# A minibinder for a HigA antitoxin

Let us begin with the surface the binder covers: a mostly helical patch where leucines, an isoleucine and a proline lie between charged side chains. It belongs to our target, a HigA-family addiction module antidote protein from Verrucomicrobiae.

Here is the target sequence: MNLKTNPAAGLIHDELEARGIAASRAAEGMHIPRSRLSDIFGGRKGVSVDTALRIERYLGISASLLMRLQADFDLSKATREKGAELKRTIKPLTV

And here is our 79-residue starting binder: SDFESEEELEEEFRELAGRAAGDPSAVEELLELLRELRKSPKHIGPERLRRYFRLFLRAVRAGQPEEFLDFLRRILARR

This is the structural model for those sequences.
């Protein structure tokens, strides 16, 4: 697991590891494609609200925690990567 | 179990938490949970403990410190 990627993916991975559950079995239990978990763990996809709710139901990890950690990560990353350009091209509304 | 190394790790976490978190009781509970995870046969090494500590700080910033502590309690309970 790449620790510099989405922390929501890390929590899900750690919970599956702690329970001894294969990702394929978890995907079946959550009724999502096996590729969805593979993509989340590989950093190719974020966790959608729908997937977060399924994870909460199946594994007990708070969907709010998953989504808020992901949002914090995404915002931090986007600010670092795009912040200067956005500041340069978009002016705050004054009047 | 590295006696001096363990104390140094806890002190590092406490110092960083003191800068970032406004809830001392949540910080103390985090440290207790990390201590228990370190003792667990789940092979929680220093690197993962540091990662959990950093994630806690993110959870505080995101308004979810209690939810993160609950996640750690769940990890600990799965022996």
């Amino acid at each position: 697991m790449n620790l510099k990627t989405n922390p929501a993916a890390g929590l899900i991975h750690d919970e599956l590891e702690a329970r001894g559950i294969a990702a394929s079995r978890a995907a079946e239990g959550m009724h999502i494609p096996r590729s969805r978990l593979s993509d989340i763990f590989g950093g190719r996809k974020g966790v959608s609200v729908d997937t977060a709710l399924r994870i909460e139901r199946y594994l007990g990890i708070s969907a709010s925690l998953l989504m808020r950690l992901q949002a914090d990560f995404d915002l931090s990353k986007a600010t670092r990567e795009k912040g200067a350009e956005l500041k340069r091209t978009i002016k705050p509304l004054t009047v | 179990s590295d006696f001096e190394s363990e104390e140094e790790l806890e002190e590092e976490f406490r110092e960083l938490a003191g800068r970032a978190a406004g809830d001392p009781s949540a910080v103390e509970e985090l440290l207790e949970l990390l201590r228990e995870l370190r003792k667990s046969p789940k092979h929680i090494g220093p690197e993962r403990l540091r990662r959990y500590f950093r994630l806690f700080l993110r959870a505080v910033r995101a308004g979810q410190p209690e939810e993160f502590l609950d996640f750690l309690r769940r990890i600990l309970a799965r022996r």

All the structures and binding effects you will meet are computed predictions, not measurements.

The binder engages through its third and fourth helices and the loop between them. Its Leu55, Phe68 and Phe71 cover the target's nonpolar Pro7, Leu11, Ile61 and Leu65, while its arginines pair with the target's Asp14, Glu15, Glu17 and Asp72.

Each candidate puts several mutations into the current lead, initially the starting binder, and is compared with it. Residues belong to the binder unless I assign them to the target.

## Serine 25 to glutamate, arginine 58 to methionine, arginine 74 to glutamine

In the presence of these mutations, predicted binding appears greatly diminished. The candidate cannot be placed reliably on the target, so we can only reason from the old contacts. Ser25 has no steady partner, but Arg58 forms a salt bridge with target Asp72, and Arg74 hydrogen-bonds to the backbone of target Gly60. Methionine cannot supply that charge, and glutamine may lack the reach.

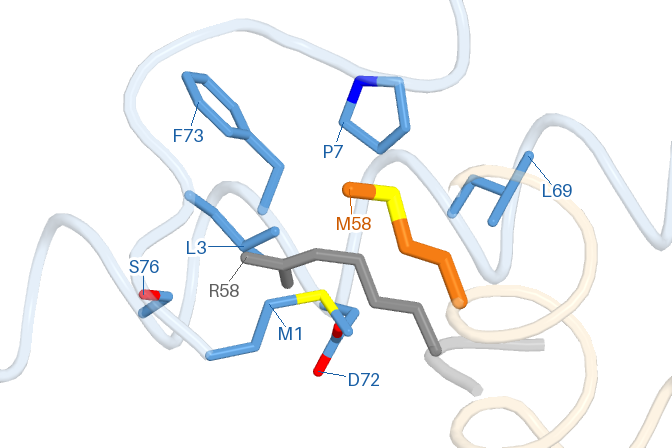
Arginine 58 to methionine near target Pro7, Leu69 and Asp72, with the old side chain gray, the new one orange and target residues blue. These views use one predicted model apiece and draw its polar contacts as dashes; the text follows the consensus of the predictions, so the two can differ.

## Arginine 51 to phenylalanine, arginine 58 to leucine, isoleucine 75 to leucine

Introduced into the binder, this trio gives a predicted affinity that is severely compromised, and no dependable binding geometry. The arginines pair with target Asp14 and Asp72, which hydrocarbon side chains cannot do. Leucine may also fit differently where Ile75 rests against target Asp14 and Glu15.

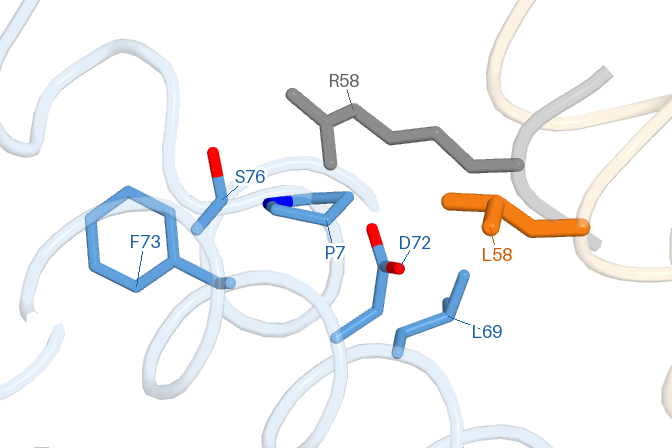
Arginine 58 to leucine, with target Pro7, Leu69 and Asp72.

## Arginine 61 to tyrosine, glutamine 64 to isoleucine, phenylalanine 68 to leucine

This combination likely disfavors complex formation, and strongly; the modelled arrangement is uncertain. Tyrosine cannot reproduce Arg61's salt bridge to target Asp72, nor isoleucine the hydrogen bond from Gln64 to target Ser64. Leucine also offers target Leu65 less surface than Phe68 does. Any of these could matter.

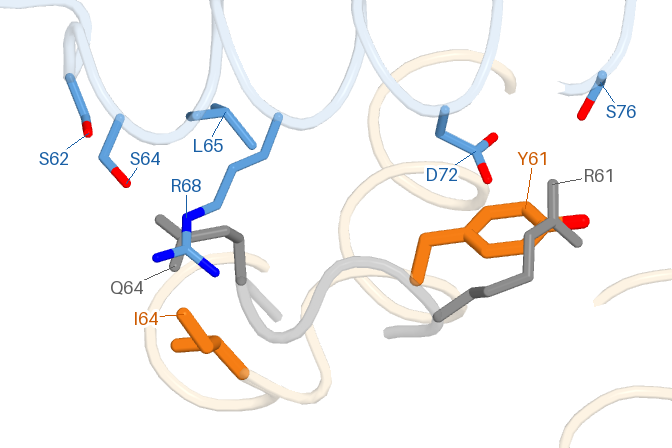
Arginine 61 to tyrosine and glutamine 64 to isoleucine, overlaid on the lead's pose near target Ser64, Arg68 and Asp72.

## Arginine 61 to alanine, phenylalanine 71 to histidine, arginine 74 to glutamine

Introduce these and what you get is a steep decline in predicted binding, with no settled placement. Phe71 lies against target Leu11 and Ile61, a greasy spot that probably suits polar histidine poorly. The arginines that reach target Asp72 and Gly60 from positions 61 and 74 disappear too.

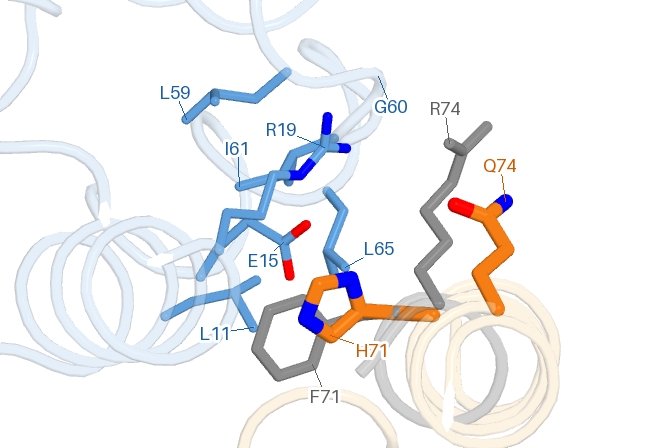
Phenylalanine 71 to histidine and arginine 74 to glutamine, with target Leu11, Gly60 and Ile61.

## Leucine 55 to phenylalanine, alanine 59 to threonine, isoleucine 75 to valine

The interaction made by this variant is predicted to lose much of its strength against the current lead. Leu55 contacts target Pro7, Ala59 grazes target Leu65 and Leu69, and Ile75 meets target Asp14 and Glu15. The mutations change shape without changing charge, and with no trustworthy model of the complex, the contacts leave the loss unexplained.

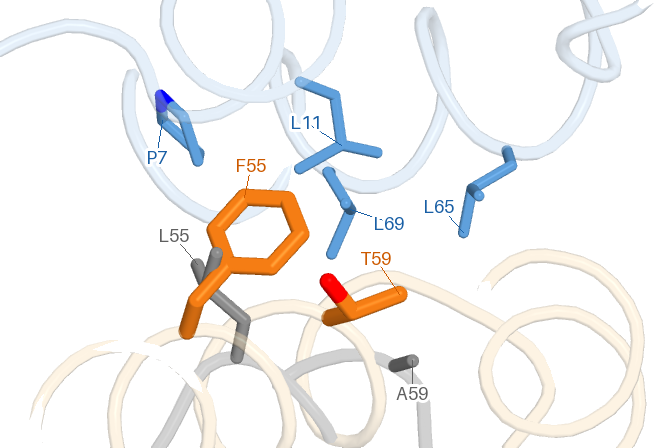
Leucine 55 to phenylalanine and alanine 59 to threonine, overlaid on the lead's pose near target Pro7, Leu65 and Leu69.

## Arginine 48 to glutamate, alanine 62 to leucine, glutamine 64 to arginine

If these mutations go ahead, the current lead is expected to remain much the better binder. The candidate's position is unresolved, but notice the charges. Glutamate replaces an arginine paired with target Glu17, and the new arginine arrives beside target Arg68, which both Ala62 and Gln64 touch. Repulsion is plausible at both places.

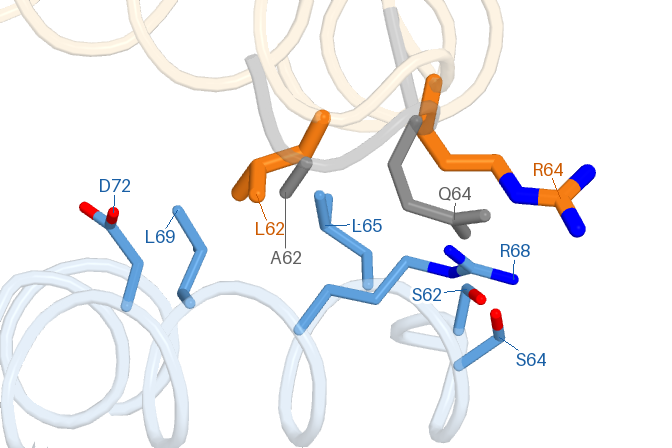
Glutamine 64 to arginine and alanine 62 to leucine, with target Ser64, Leu65 and Arg68.

## Arginine 61 to methionine, alanine 62 to valine, isoleucine 75 to serine

With these in place, modelled binding appears sharply diminished, and no convincing complex emerges. Methionine gives up the salt bridge to target Asp72, serine offers less cover for target Asp14 and Glu15, and valine adds bulk beside target Arg68. We cannot separate their effects.

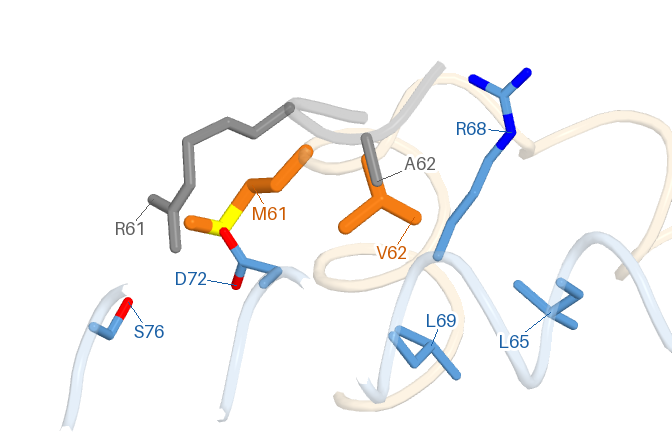
Alanine 62 to valine and arginine 61 to methionine, with target Arg68 and Asp72.

## Arginine 48 to leucine, leucine 55 to tyrosine, alanine 62 to valine

Introduced together, these give a predicted affinity that is improved, and the candidate becomes the current lead. Where Leu55 touches only target Pro7, Tyr55 spreads across target Pro7, Gly10, Leu11 and Asp14, hydrogen-bonding to Asp14 and the Gly10 backbone. A ring tipped with a hydroxyl seems well suited to this partly nonpolar, partly polar spot.

Leu48 trades the salt bridge to target Glu17 for contact with target Asp14. Val62 keeps contact with target Arg68, adds a backbone hydrogen bond to it and reaches target Asp72.

The whole binder shifts, too. Arg58 now meets target Pro7, Phe71 reaches target Glu15, and Gln64 hydrogen-bonds to the backbone of target Leu65. Meanwhile Tyr52 lets go of target Asp14, and Arg74 loosens against target Gly60. The credit belongs to the three mutations jointly.

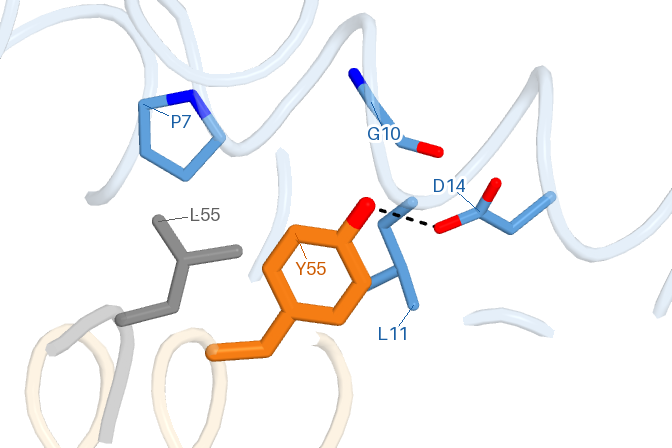
Leucine 55 to tyrosine, with target Pro7, Gly10, Leu11 and Asp14.

## Phenylalanine 68 to tryptophan, arginine 74 to phenylalanine, isoleucine 75 to threonine

This set is predicted to disfavor complex formation heavily, leaving no reliable docking position. In the current lead, Arg74 and Ile75 only brush the target, whereas Phe68 nestles against target Leu11 and Leu65. Tryptophan may be too bulky there, though it is not tested alone.

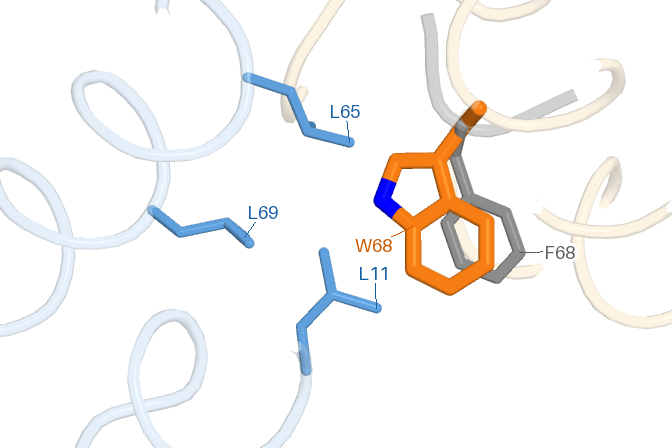
Phenylalanine 68 to tryptophan, with target Leu11, Leu65 and Leu69.

## Arginine 61 to valine, glutamine 64 to glutamate, glutamate 67 to tyrosine

Make these changes and you get a large decline in computed binding, without a credible geometry. Valine forfeits the salt bridge to target Asp72. Glutamate has Gln64's shape but lacks its amide hydrogen-bond donor, which may matter beside target Ser64 and Leu65. Tyrosine puts a ring where Glu67 meets target Ser62 and Leu65.

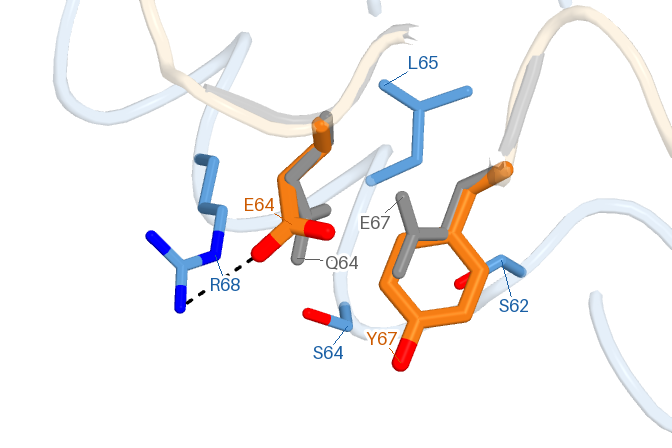
Glutamine 64 to glutamate and glutamate 67 to tyrosine, with target Ser62, Ser64 and Leu65.

## Arginine 51 to lysine, glutamine 64 to tryptophan, arginine 78 to tryptophan

This variant's modelled interaction loses considerable strength against the current lead, and its placement is doubtful. Lysine retains a positive charge for target Asp14, although not arginine's flat, branched tip. The tryptophans probably disturb Gln64's hydrogen bonds, and they remove Arg78's salt bridge to target Glu15.

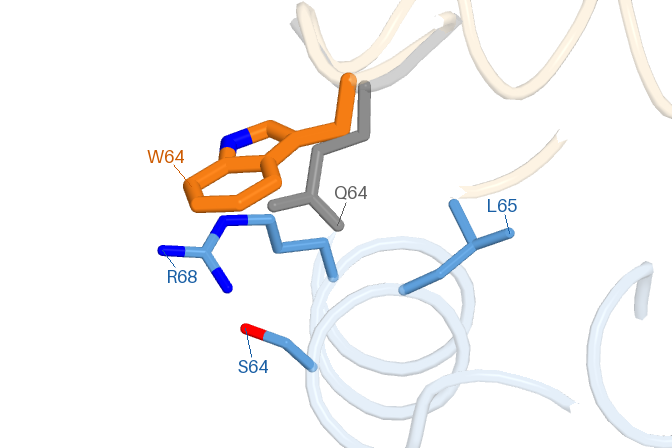
Glutamine 64 to tryptophan, with target Ser64, Leu65 and Arg68.

## Arginine 51 to phenylalanine, phenylalanine 68 to leucine, isoleucine 75 to phenylalanine

If we adopt these, the current lead is predicted to stay far ahead. No clear complex is found. Target Asp14 loses its charged partner, and target Leu11 and Leu65 lose their aromatic cover. A new ring at position 75, which hardly reaches target Glu15, evidently does not compensate.

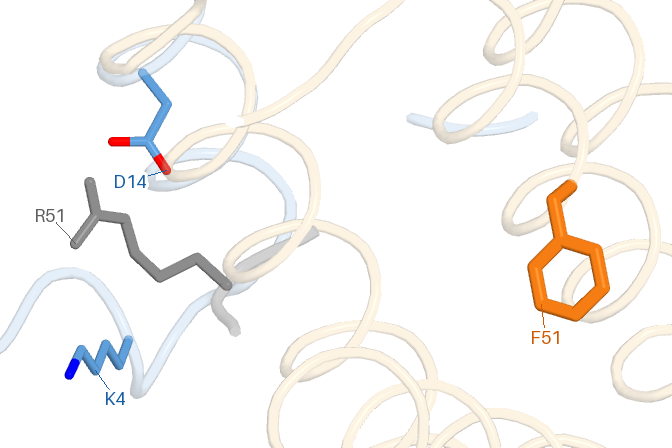
Arginine 51 to phenylalanine, overlaid on the lead's pose near target Lys4 and Asp14.

## Arginine 51 to alanine, tyrosine 55 to phenylalanine, phenylalanine 68 to lysine

In the presence of this trio, predicted binding appears much weaker, with no stable placement. Removing Arg51 and the Tyr55 hydroxyl takes away both polar partners of target Asp14. Lysine also brings a charge to target Leu11 and Leu65, where burying it would probably be costly.

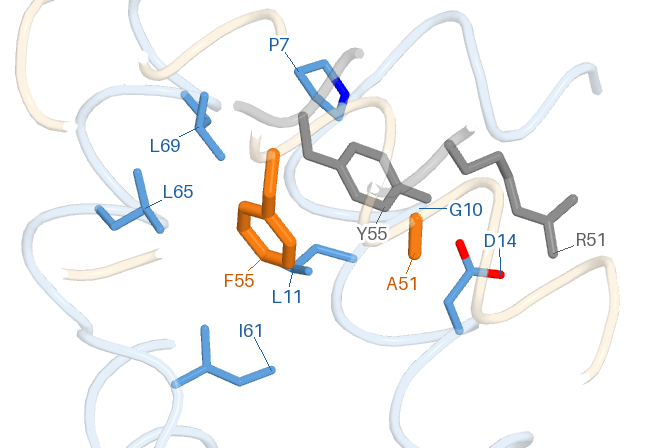
Tyrosine 55 to phenylalanine and arginine 51 to alanine, overlaid on the lead's pose near target Gly10, Leu11 and Asp14.

## Arginine 19 to aspartate, glutamate 47 to serine, arginine 58 to alanine

Introduced into the current lead, these give an improved predicted affinity, and we carry all three forward. Positions 19 and 47 make no lasting target contact, before or after. Arg58 has already lost its salt bridge in the shifted complex, and alanine preserves its contact with target Pro7. Nearby, Arg61 now lies against target Asp72 as well as pairing with its charge. Perhaps the smaller neighbor makes room, but the contacts explain this gain only partly.

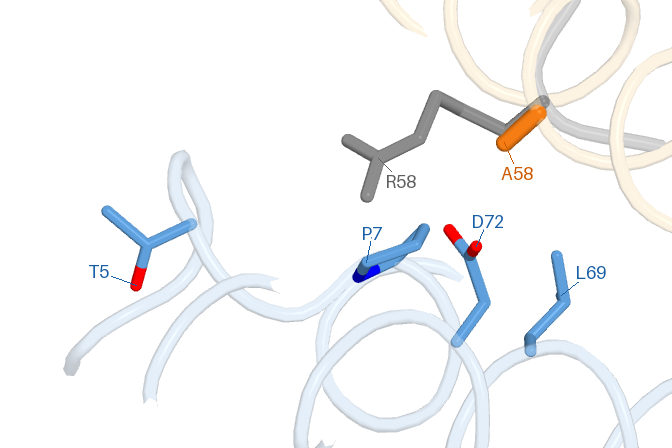
Arginine 58 to alanine, with target Pro7, Leu69 and Asp72.

## Glutamate 4 to aspartate, proline 41 to histidine, tyrosine 52 to phenylalanine

These mutations likely disfavor complex formation, by a wide computed margin. None of the original residues touches the target steadily. Afterward, Phe52 skims target Asp14, and Phe68 loses contact with target Leu65. That hardly accounts for so large a drop; an effect on the binder's own shape is possible.

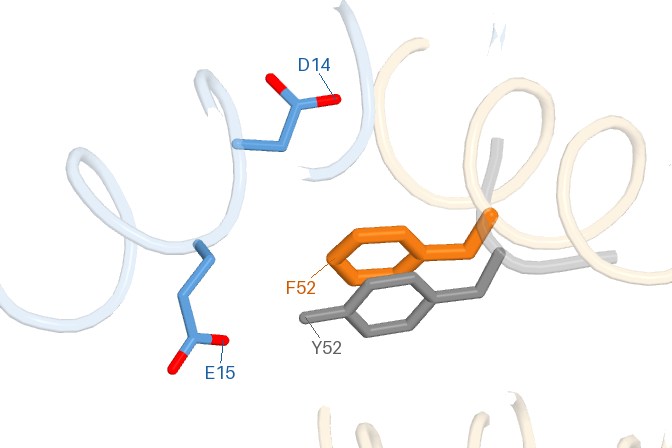
Tyrosine 52 to phenylalanine, with target Asp14 and Glu15.

## Arginine 51 to aspartate, alanine 58 to isoleucine, phenylalanine 68 to valine

Introduce these and predicted binding declines steeply, leaving the arrangement undefined. Aspartate would confront target Asp14 with a like charge. Isoleucine may crowd target Pro7, while valine is probably too short to cover target Leu11 and Leu65.

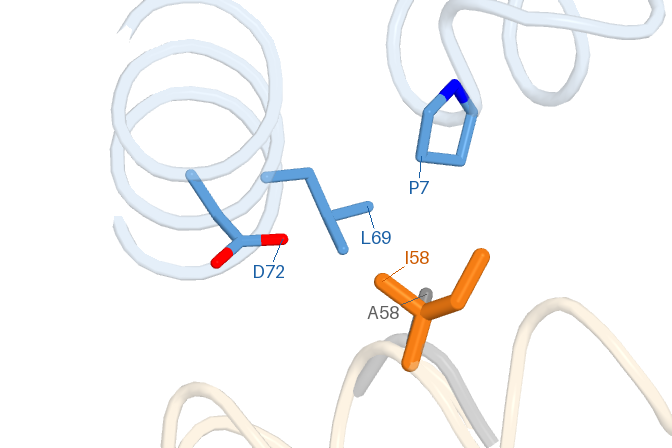
Alanine 58 to isoleucine, overlaid on the lead's pose near target Pro7, Leu69 and Asp72.

## Tyrosine 55 to valine, valine 62 to tyrosine, glutamine 64 to aspartate

The interaction made by this variant is predicted to be far weaker than the current lead's, and it cannot be modelled with confidence. Valine has neither Tyr55's reach nor its hydroxyl. Tyrosine may crowd target Arg68 and Asp72, and aspartate is shorter than Gln64 and lacks its donor group.

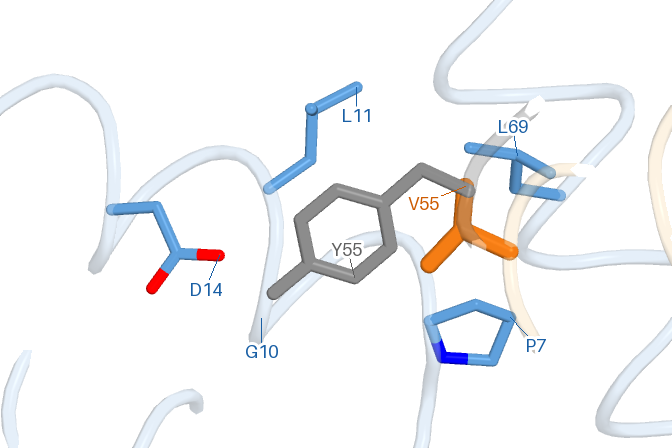
Tyrosine 55 to valine, with target Pro7, Gly10, Leu11 and Asp14.

## What this target asks of a binder

Our best design combines arginine 48 to leucine, leucine 55 to tyrosine and alanine 62 to valine with arginine 19 to aspartate, glutamate 47 to serine and arginine 58 to alanine. It is predicted to bind far better than the starting binder, through a confidently modelled interface.

Its sequence is: SDFESEEELEEEFRELAGDAAGDPSAVEELLELLRELRKSPKHIGPSLLRRYFRYFLAAVRVGQPEEFLDFLRRILARR

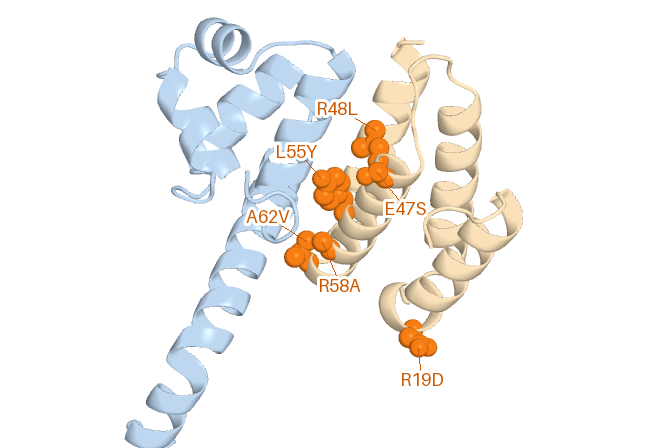
The final complex, with the target pale blue, the binder pale orange and side chains that differ from the start as orange spheres.

So what do the predictions favor? Remember that mutations come in groups, so each preference is an inference. At the center, they favor aromatic side chains: Tyr55, covering target Pro7 and Leu11 while hydrogen-bonding to target Gly10 and Asp14, and Phe68 and Phe71 over target Leu11, Ile61 and Leu65. Beside these, they favor compact nonpolar residues: Leu48, Ala58 and Val62.

Around the rim, they favor arginines at 51, 61 and 78 for target Asp14, Asp72 and Glu15, with Arg74 reaching the target's Gly60 backbone. The loop appears to want Gln64's neutral amide for target Ser64 and Leu65, with Glu67 alongside.

They argue against replacing Arg51, Arg61, Gln64 or Phe68, since every candidate that does so fares much worse, and against polar residues on the nonpolar patch or like charges face to face. Yet the best design gives up the starting salt bridges at 48 and 58, so judge each charged pair by how it fits the whole interface.